Nanobody design against a rhodanese-like domain-containing protein from Bacillota

Target sequence: MNYEVTIEQVLQLSNAIIIDIRSKYKYSLGHIPGAKHVLVDDLLDEPAEHLNYNDTYYLYCEYGAISNRVATTLSRLGYHTYSVKDGYYAYLEHESMI

Starting nanobody, numbered sequentially along the chain: QVQLVETGGGLVQAGGSLRLSCAASGRTIRHYSIAWFRQAPGTEREFVALISWRGSTNYADSVKGRFVISRDNDKNMAYLQMNSLKSEDTAIYYCGAILLADGIDTYPPENYDYWGQGTQVTVSS

In silico complex, binder last:
């Protein structure tokens, strides 16, 4: 999987740009600290409104499958996008071990 | 979230036709591939037809030449025209939606993001 990273890798990065592509409702209930919310349809319709070619973005959904397809699609358009493996579920699992 | 509702099922004589509809709400289906699967009692969900988010189509060999899948993104709808129906087409038909996928990832039913509740098609001889 060329565009996939683990939650542990993302949490070790300083200044990672993290995008939550779940619903606004799920984002409001809890999200990875510092993540910005962007609806998946908005991101796909107008990626240049949300992304710069010079920045790297770490996208997550609930379980990783949606964000993997989105990150792959945006990478084919020239953006530097990665998907968090297992999504928000992986973040919650990581937090439960602390 | 995408909500999917199937309609158009029913009882039909062998050789007859039915048109199934899959109505989506909550989000546009523009970036989703839409597929029909079917399930007879005691079997797994079986792929029937797909129309990709880019508009290409694929069919199971058992339905090629008899079924036609289509979509209307402006109405947030997908359709399955079923012609020359056979008794072995009897099943519950489900529409499913999968974001940005085409090709081999669309065949396993567990890869789909959303499903409708299903509509029964019964073909009598």

Nothing here was measured: all structures and binding effects are computational predictions.

The first candidate changed the nanobody's arginine 27 to tyrosine and leucine 99 to tryptophan, and was predicted to bind less well than the starting design, which remained the baseline. Arg27, in CDR1, had only grazed target Leu39, Val40 and Asp41. Leu99, in CDR3, had rested against target Ile66 and hydrogen-bonded through its backbone to target Arg69. Tryptophan may have been too bulky there, but the model could not place this candidate reliably.

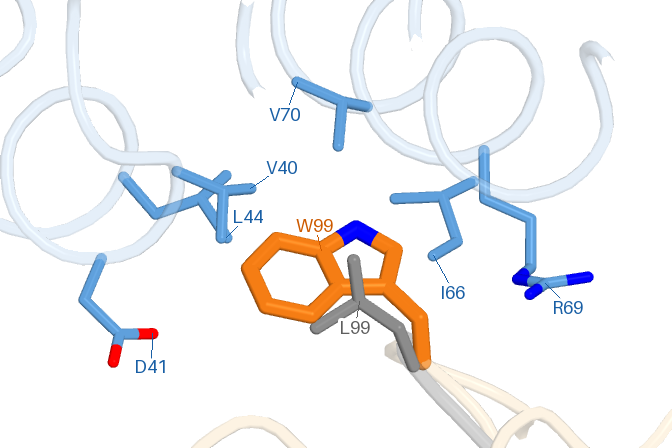
Leucine 99 to tryptophan, laid onto the earlier pose near target Val40, Leu44, Ile66 and Arg69, with the old side chain gray, the new one orange and the target blue. Each close-up shows one of several predicted models, with close polar atoms joined by dashes; a bond that most other predictions lack is treated as absent in the text.

Changing arginine 30 to isoleucine and leucine 99 to tyrosine probably lowered affinity, according to the model. Isoleucine could not replace Arg30's salt bridge with target Asp45, and tyrosine put a large ring beside target Ile66. With the pose uncertain, either could have been responsible.

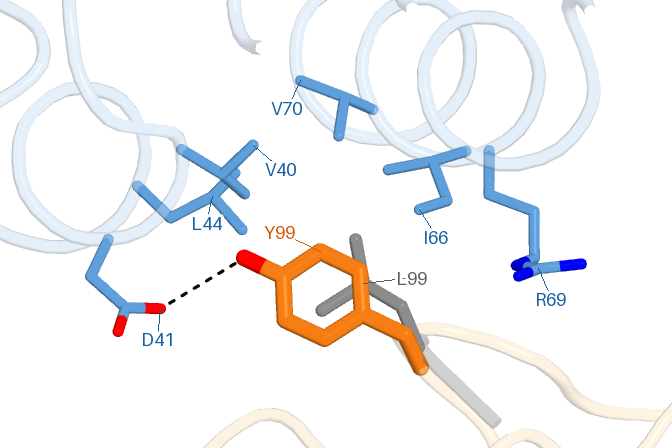
Leucine 99 to tyrosine, with target Val40, Leu44, Ile66 and Arg69.

The candidate with leucine 100 to histidine and alanine 101 to tyrosine showed weaker predicted binding than the baseline. Leu100 had nestled among target Leu44, Arg69, Val70 and Thr73, while Ala101 only brushed Arg69. No dependable pose emerged, though a polar ring plausibly suited that largely hydrophobic patch poorly.

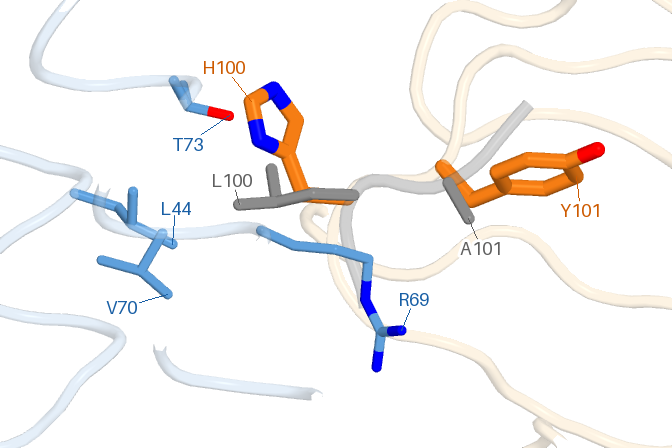
Leucine 100 to histidine and alanine 101 to tyrosine, laid onto the earlier pose by target Leu44, Arg69, Val70 and Thr73.

After threonine 28 to tyrosine and asparagine 111 to tyrosine, the target was expected to be bound less well. The original residues had made only glancing contact, Thr28 with target Asp41 and Asn111 with target Arg69. The new pose was unresolved, and those light contacts did not explain the decline.

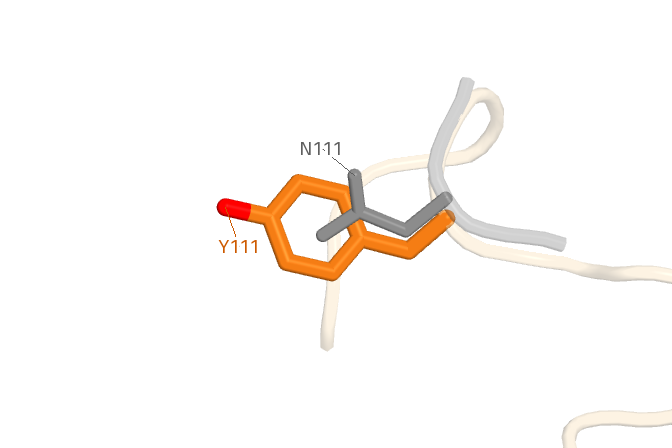
Asparagine 111 to tyrosine, with no target residue close enough to draw.

With leucine 100 to tyrosine and asparagine 111 to lysine, the nanobody appeared to bind less tightly in the model and had no trustworthy pose. Tyrosine may have crowded Leu100's site, and lysine may have been repelled by the positive charge of target Arg69.

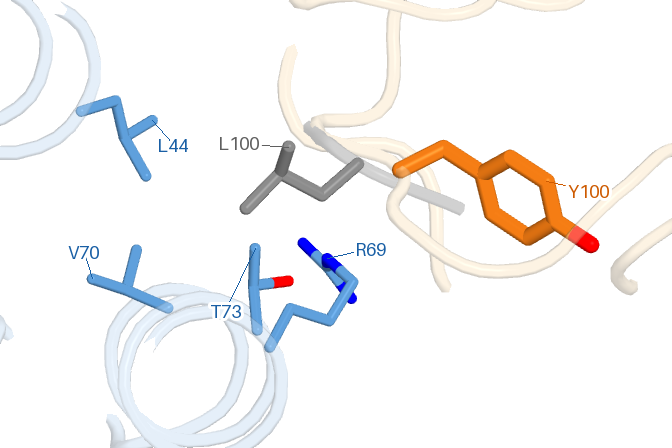
Leucine 100 to tyrosine, laid onto the earlier pose among target Leu44, Arg69, Val70 and Thr73.

Isoleucine 98 to alanine with leucine 99 to alanine ranked below the baseline in predicted binding. Ile98 had lightly touched target Arg69. Alanine could in principle keep the backbone hydrogen bond at 99, but offered little surface to target Ile66. Lost packing or a looser loop might explain the result, though the pose was uncertain.

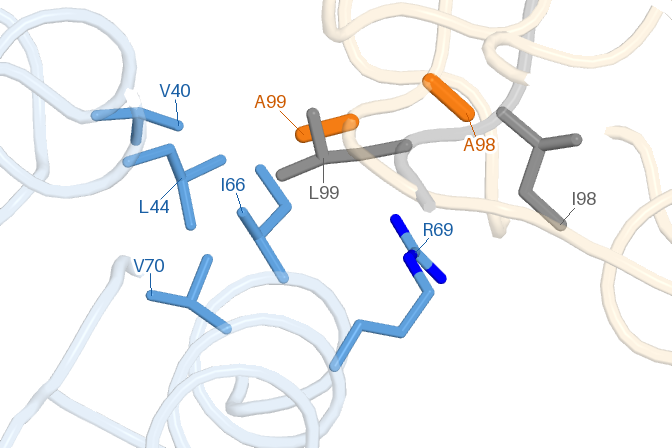
Leucine 99 to alanine and isoleucine 98 to alanine, with target Val40, Leu44, Ile66, Arg69 and Val70.

Changing histidine 31 to phenylalanine and isoleucine 104 to arginine was predicted to impair engagement. His31 had both leaned on target Leu44 and hydrogen-bonded to target Asp45, and a phenylalanine ring could do only the first job. Ile104 had no consistent target contact. The model found no reliable placement, leaving the cause open.

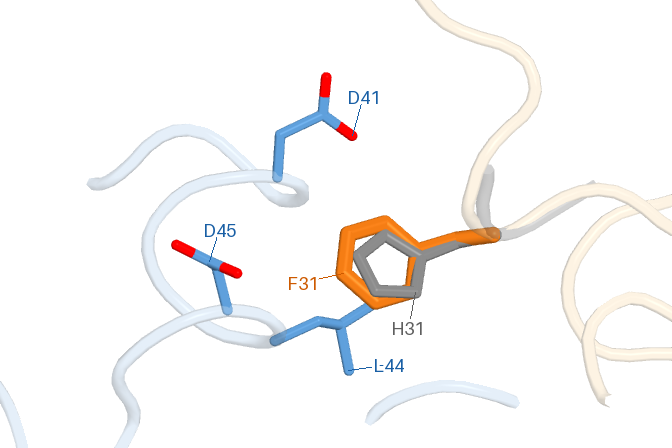
Histidine 31 to phenylalanine, with target Asp41, Leu44 and Asp45.

Arginine 30 to leucine with leucine 100 to isoleucine probably reduced affinity in the model, which left the pose unsettled. The charge that paired with target Asp45 was removed, and position 100 stayed hydrophobic but changed shape. The two effects could not be separated.

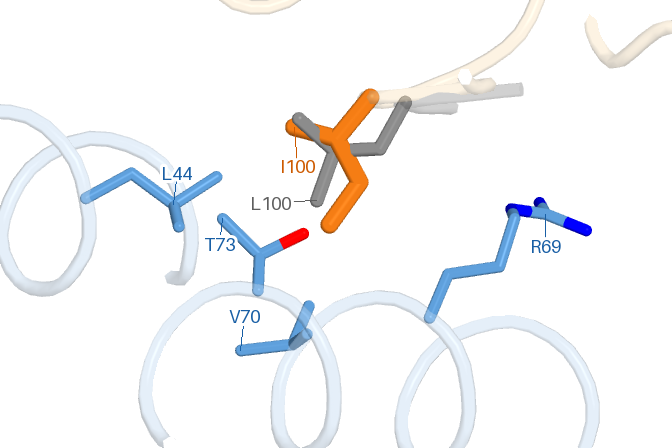
Leucine 100 to isoleucine, with target Leu44, Arg69, Val70 and Thr73.

The candidate carrying leucine 99 to tyrosine and alanine 101 to glutamate had weaker computed binding than the baseline. Glutamate might have paired with nearby target Arg69, but no credible pose supported that. Tyr99 had now appeared with two different partners, hinting that the ring fitted poorly by target Ile66.

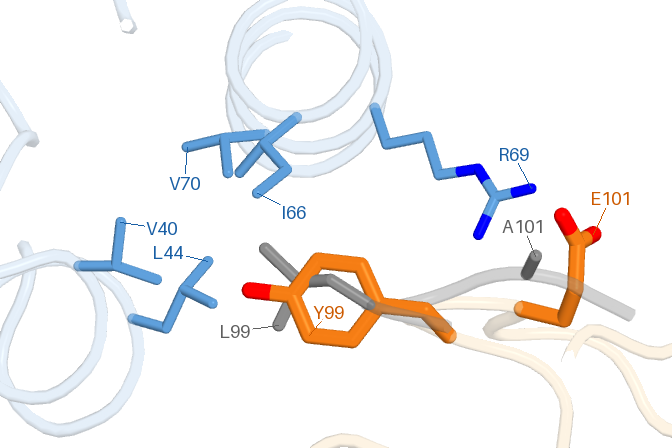
Leucine 99 to tyrosine and alanine 101 to glutamate, with target Leu44, Ile66 and Arg69.

Following arginine 30 to tyrosine and isoleucine 98 to serine, the target was predicted to be bound worse, in an uncertain orientation. Serine removed hydrophobic bulk near target Arg69. As in the earlier replacements of Arg30, the salt bridge to target Asp45 could no longer form, a plausible shared cause.

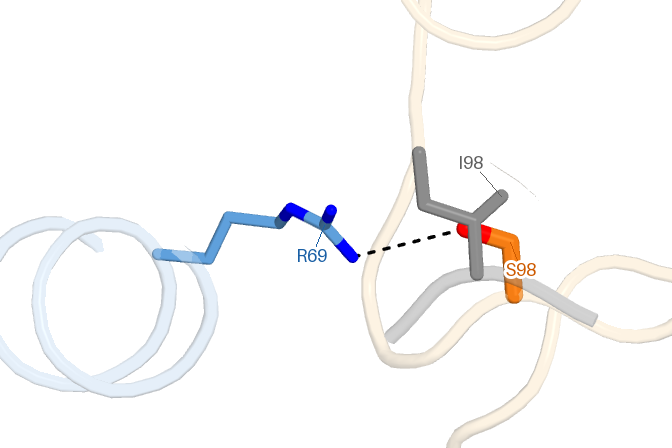
Isoleucine 98 to serine, with target Arg69.

With histidine 31 to lysine and isoleucine 98 to leucine, modelled binding appeared looser. Lysine's charge might have suited target Asp45, but it lacked the ring that had lain against target Leu44. Leucine reshaped a marginal contact with target Arg69. No reliable pose was available to check either effect.

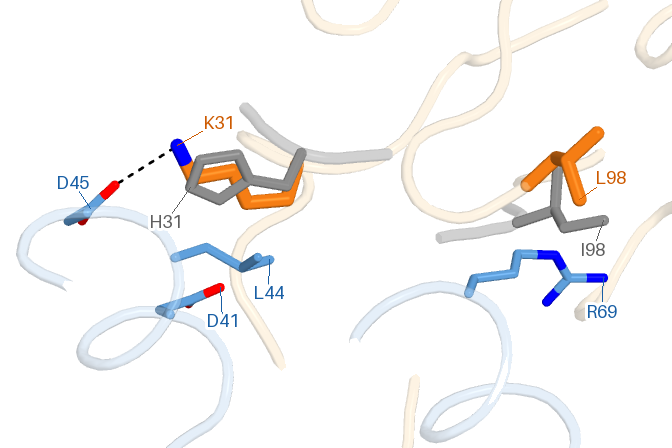
Histidine 31 to lysine and isoleucine 98 to leucine, with target Asp41, Leu44, Asp45 and Arg69.

Leucine 99 to isoleucine with isoleucine 104 to glutamate ranked far above the starting design in predicted binding and became the baseline. Ile99 kept the contact with target Ile66 and the backbone bond to target Arg69, and also reached target Val40 and Leu44. Branching closer to the backbone may have fitted this surface better. Position 104 made no lasting target contact before or after, although an indirect contribution remained possible.

Elsewhere, nanobody Tyr32 gained a hydrogen bond to target Asp41, and Ala101 settled against target Arg69. The gain came even though nanobody Asp113 lost its salt bridge to Arg69 and nanobody Arg54 approached the like-charged target Arg76.

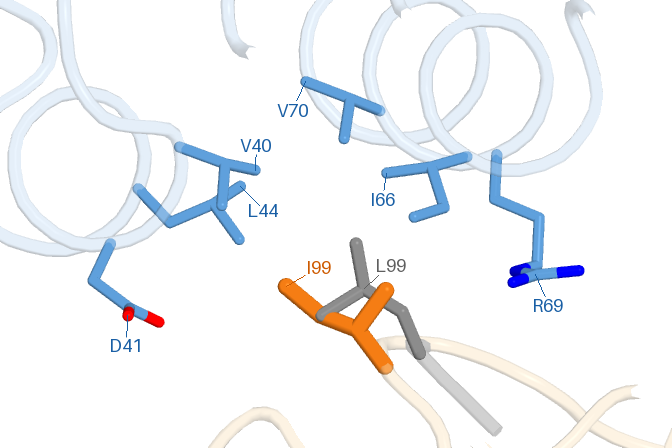
Leucine 99 to isoleucine, with target Val40, Leu44, Ile66 and Arg69.

On this baseline, leucine 100 to tyrosine and aspartate 105 to glutamate were predicted to impair engagement severely, and the pose became unreliable. Asp105 had formed a salt bridge with target Arg69, and glutamate kept the charge but lengthened its reach. Tyr100 was again a suspect, perhaps too large for the space between target Leu44 and Thr73.

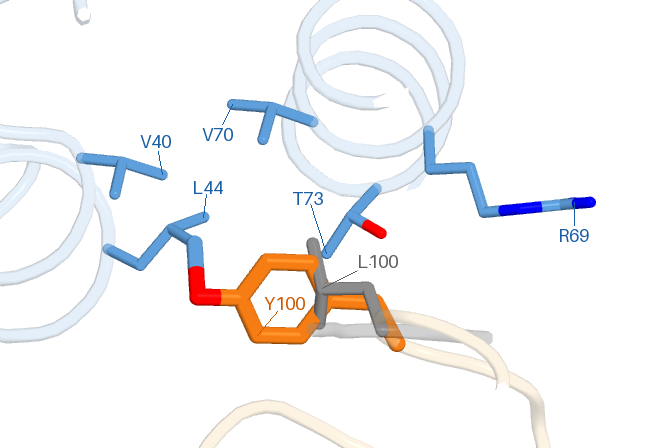
Leucine 100 to tyrosine, with target Leu44, Arg69, Val70 and Thr73.

Changing tyrosine 32 to phenylalanine and leucine 100 to alanine probably lowered affinity greatly, per the model. Without its hydroxyl, residue 32 lost the bond to target Asp41. Ala100 only skimmed target Leu44, Arg69 and Thr73 and no longer reached Val70, presumably leaving the patch underfilled. Nanobody Arg27 also lost contact with target Asp41 and Asp42. New contacts from His31 to target Asp41 and from Trp53 to target Thr73 evidently did not compensate.

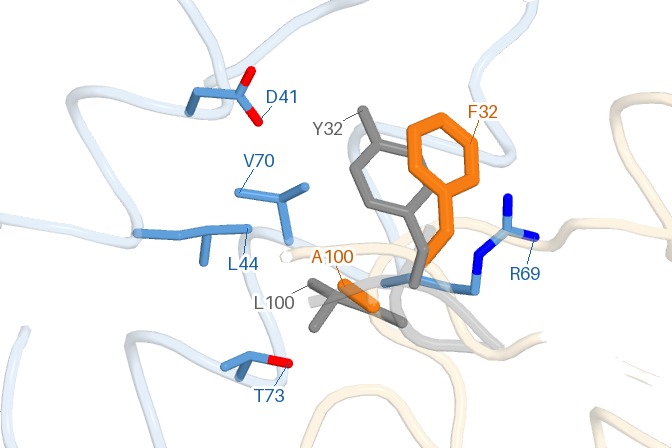
Leucine 100 to alanine and tyrosine 32 to phenylalanine, with target Asp41, Leu44, Arg69, Val70 and Thr73.

The candidate with tyrosine 32 to aspartate and alanine 101 to glycine showed stronger predicted binding, and both mutations entered the baseline. Asp32 had no stable target contact and Gly101 only brushed target Arg69, so direct contacts did not explain the gain. Nanobody His31 took over hydrogen bonding to target Asp41 and packed against it, while Asp113 met target Ile66. Arg27 lost its packing against target Asp41 and its salt bridge to Asp42, and Ile99 left target Val40.

The mutations may have let the loops settle differently. Since Tyr32's bond proved dispensable here, Ala100 looked the likelier cause of the previous candidate's decline.

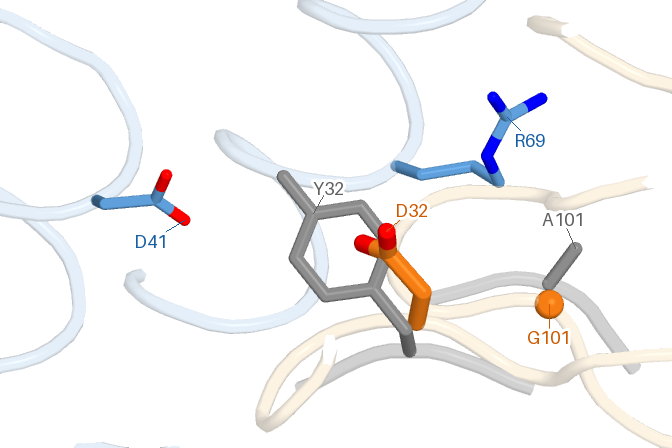
Alanine 101 to glycine and tyrosine 32 to aspartate, with target Asp41 and Arg69.

After aspartate 32 to asparagine and isoleucine 99 to leucine, the target was expected to be bound far worse than by the baseline. Neither residue at 32 held a target contact. Leu99 kept the backbone bond to target Arg69 but lost the packing against target Ile66. This supported a preference for isoleucine, though removing the charge at 32 could also have mattered.

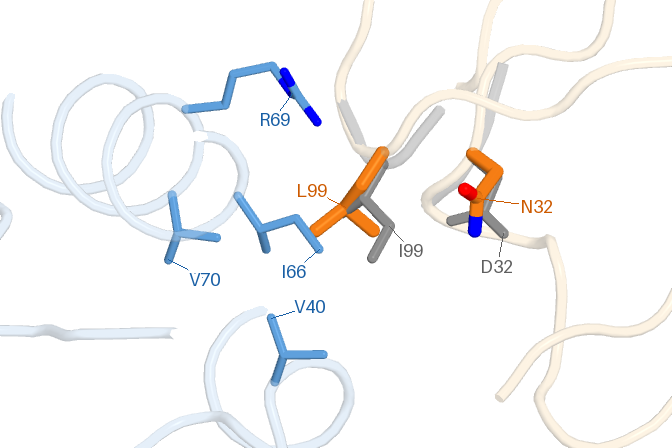
Isoleucine 99 to leucine and aspartate 32 to asparagine, with target Val40, Ile66, Arg69 and Val70.

The best design therefore combined tyrosine 32 to aspartate, leucine 99 to isoleucine, alanine 101 to glycine and isoleucine 104 to glutamate. Its predicted binding was far better than the starting design's, with moderate confidence in the interface.

Final nanobody: QVQLVETGGGLVQAGGSLRLSCAASGRTIRHDSIAWFRQAPGTEREFVALISWRGSTNYADSVKGRFVISRDNDKNMAYLQMNSLKSEDTAIYYCGAIILGDGEDTYPPENYDYWGQGTQVTVSS

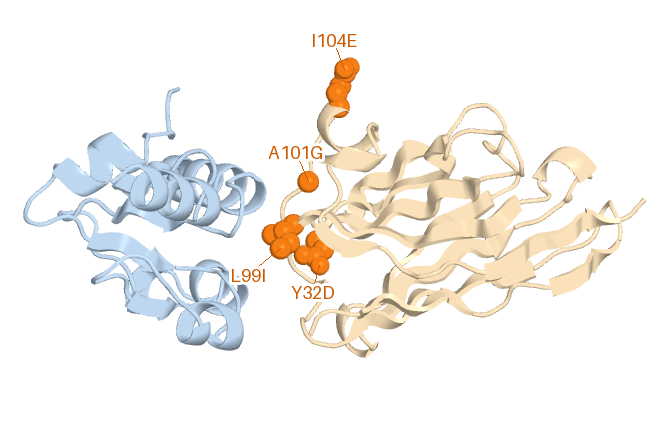
The whole final complex, with the target pale blue, the nanobody pale orange and the side chains that differ from the start as orange spheres.

The predictions favored aliphatic side chains of closely matched size on the target's helical surface. Nanobody Ile99 lay against target Ile66 with its backbone bonded to Arg69, and Leu100 filled the site formed by target Leu44, Arg69, Val70 and Thr73. Nanobody Ile98 also packed against Arg69, while Asp113 formed a salt bridge with it and touched Ile66.

At the target's acidic edge, the predictions favored positive charges and hydrogen-bond donors. Nanobody Arg27 paired with target Asp41, which Thr28 also touched, and Arg30 paired with target Asp45. His31 hydrogen-bonded to both aspartates and packed against Asp41 and Leu44.

The changes to avoid, on these predictions, were aromatic rings or alanine at 99 and 100, uncharged residues at 30, and replacement of His31. Asp32, Gly101 and Glu104 seemed worth keeping despite making little or no target contact. Mutations always came in pairs, so each single-position preference remained an inference.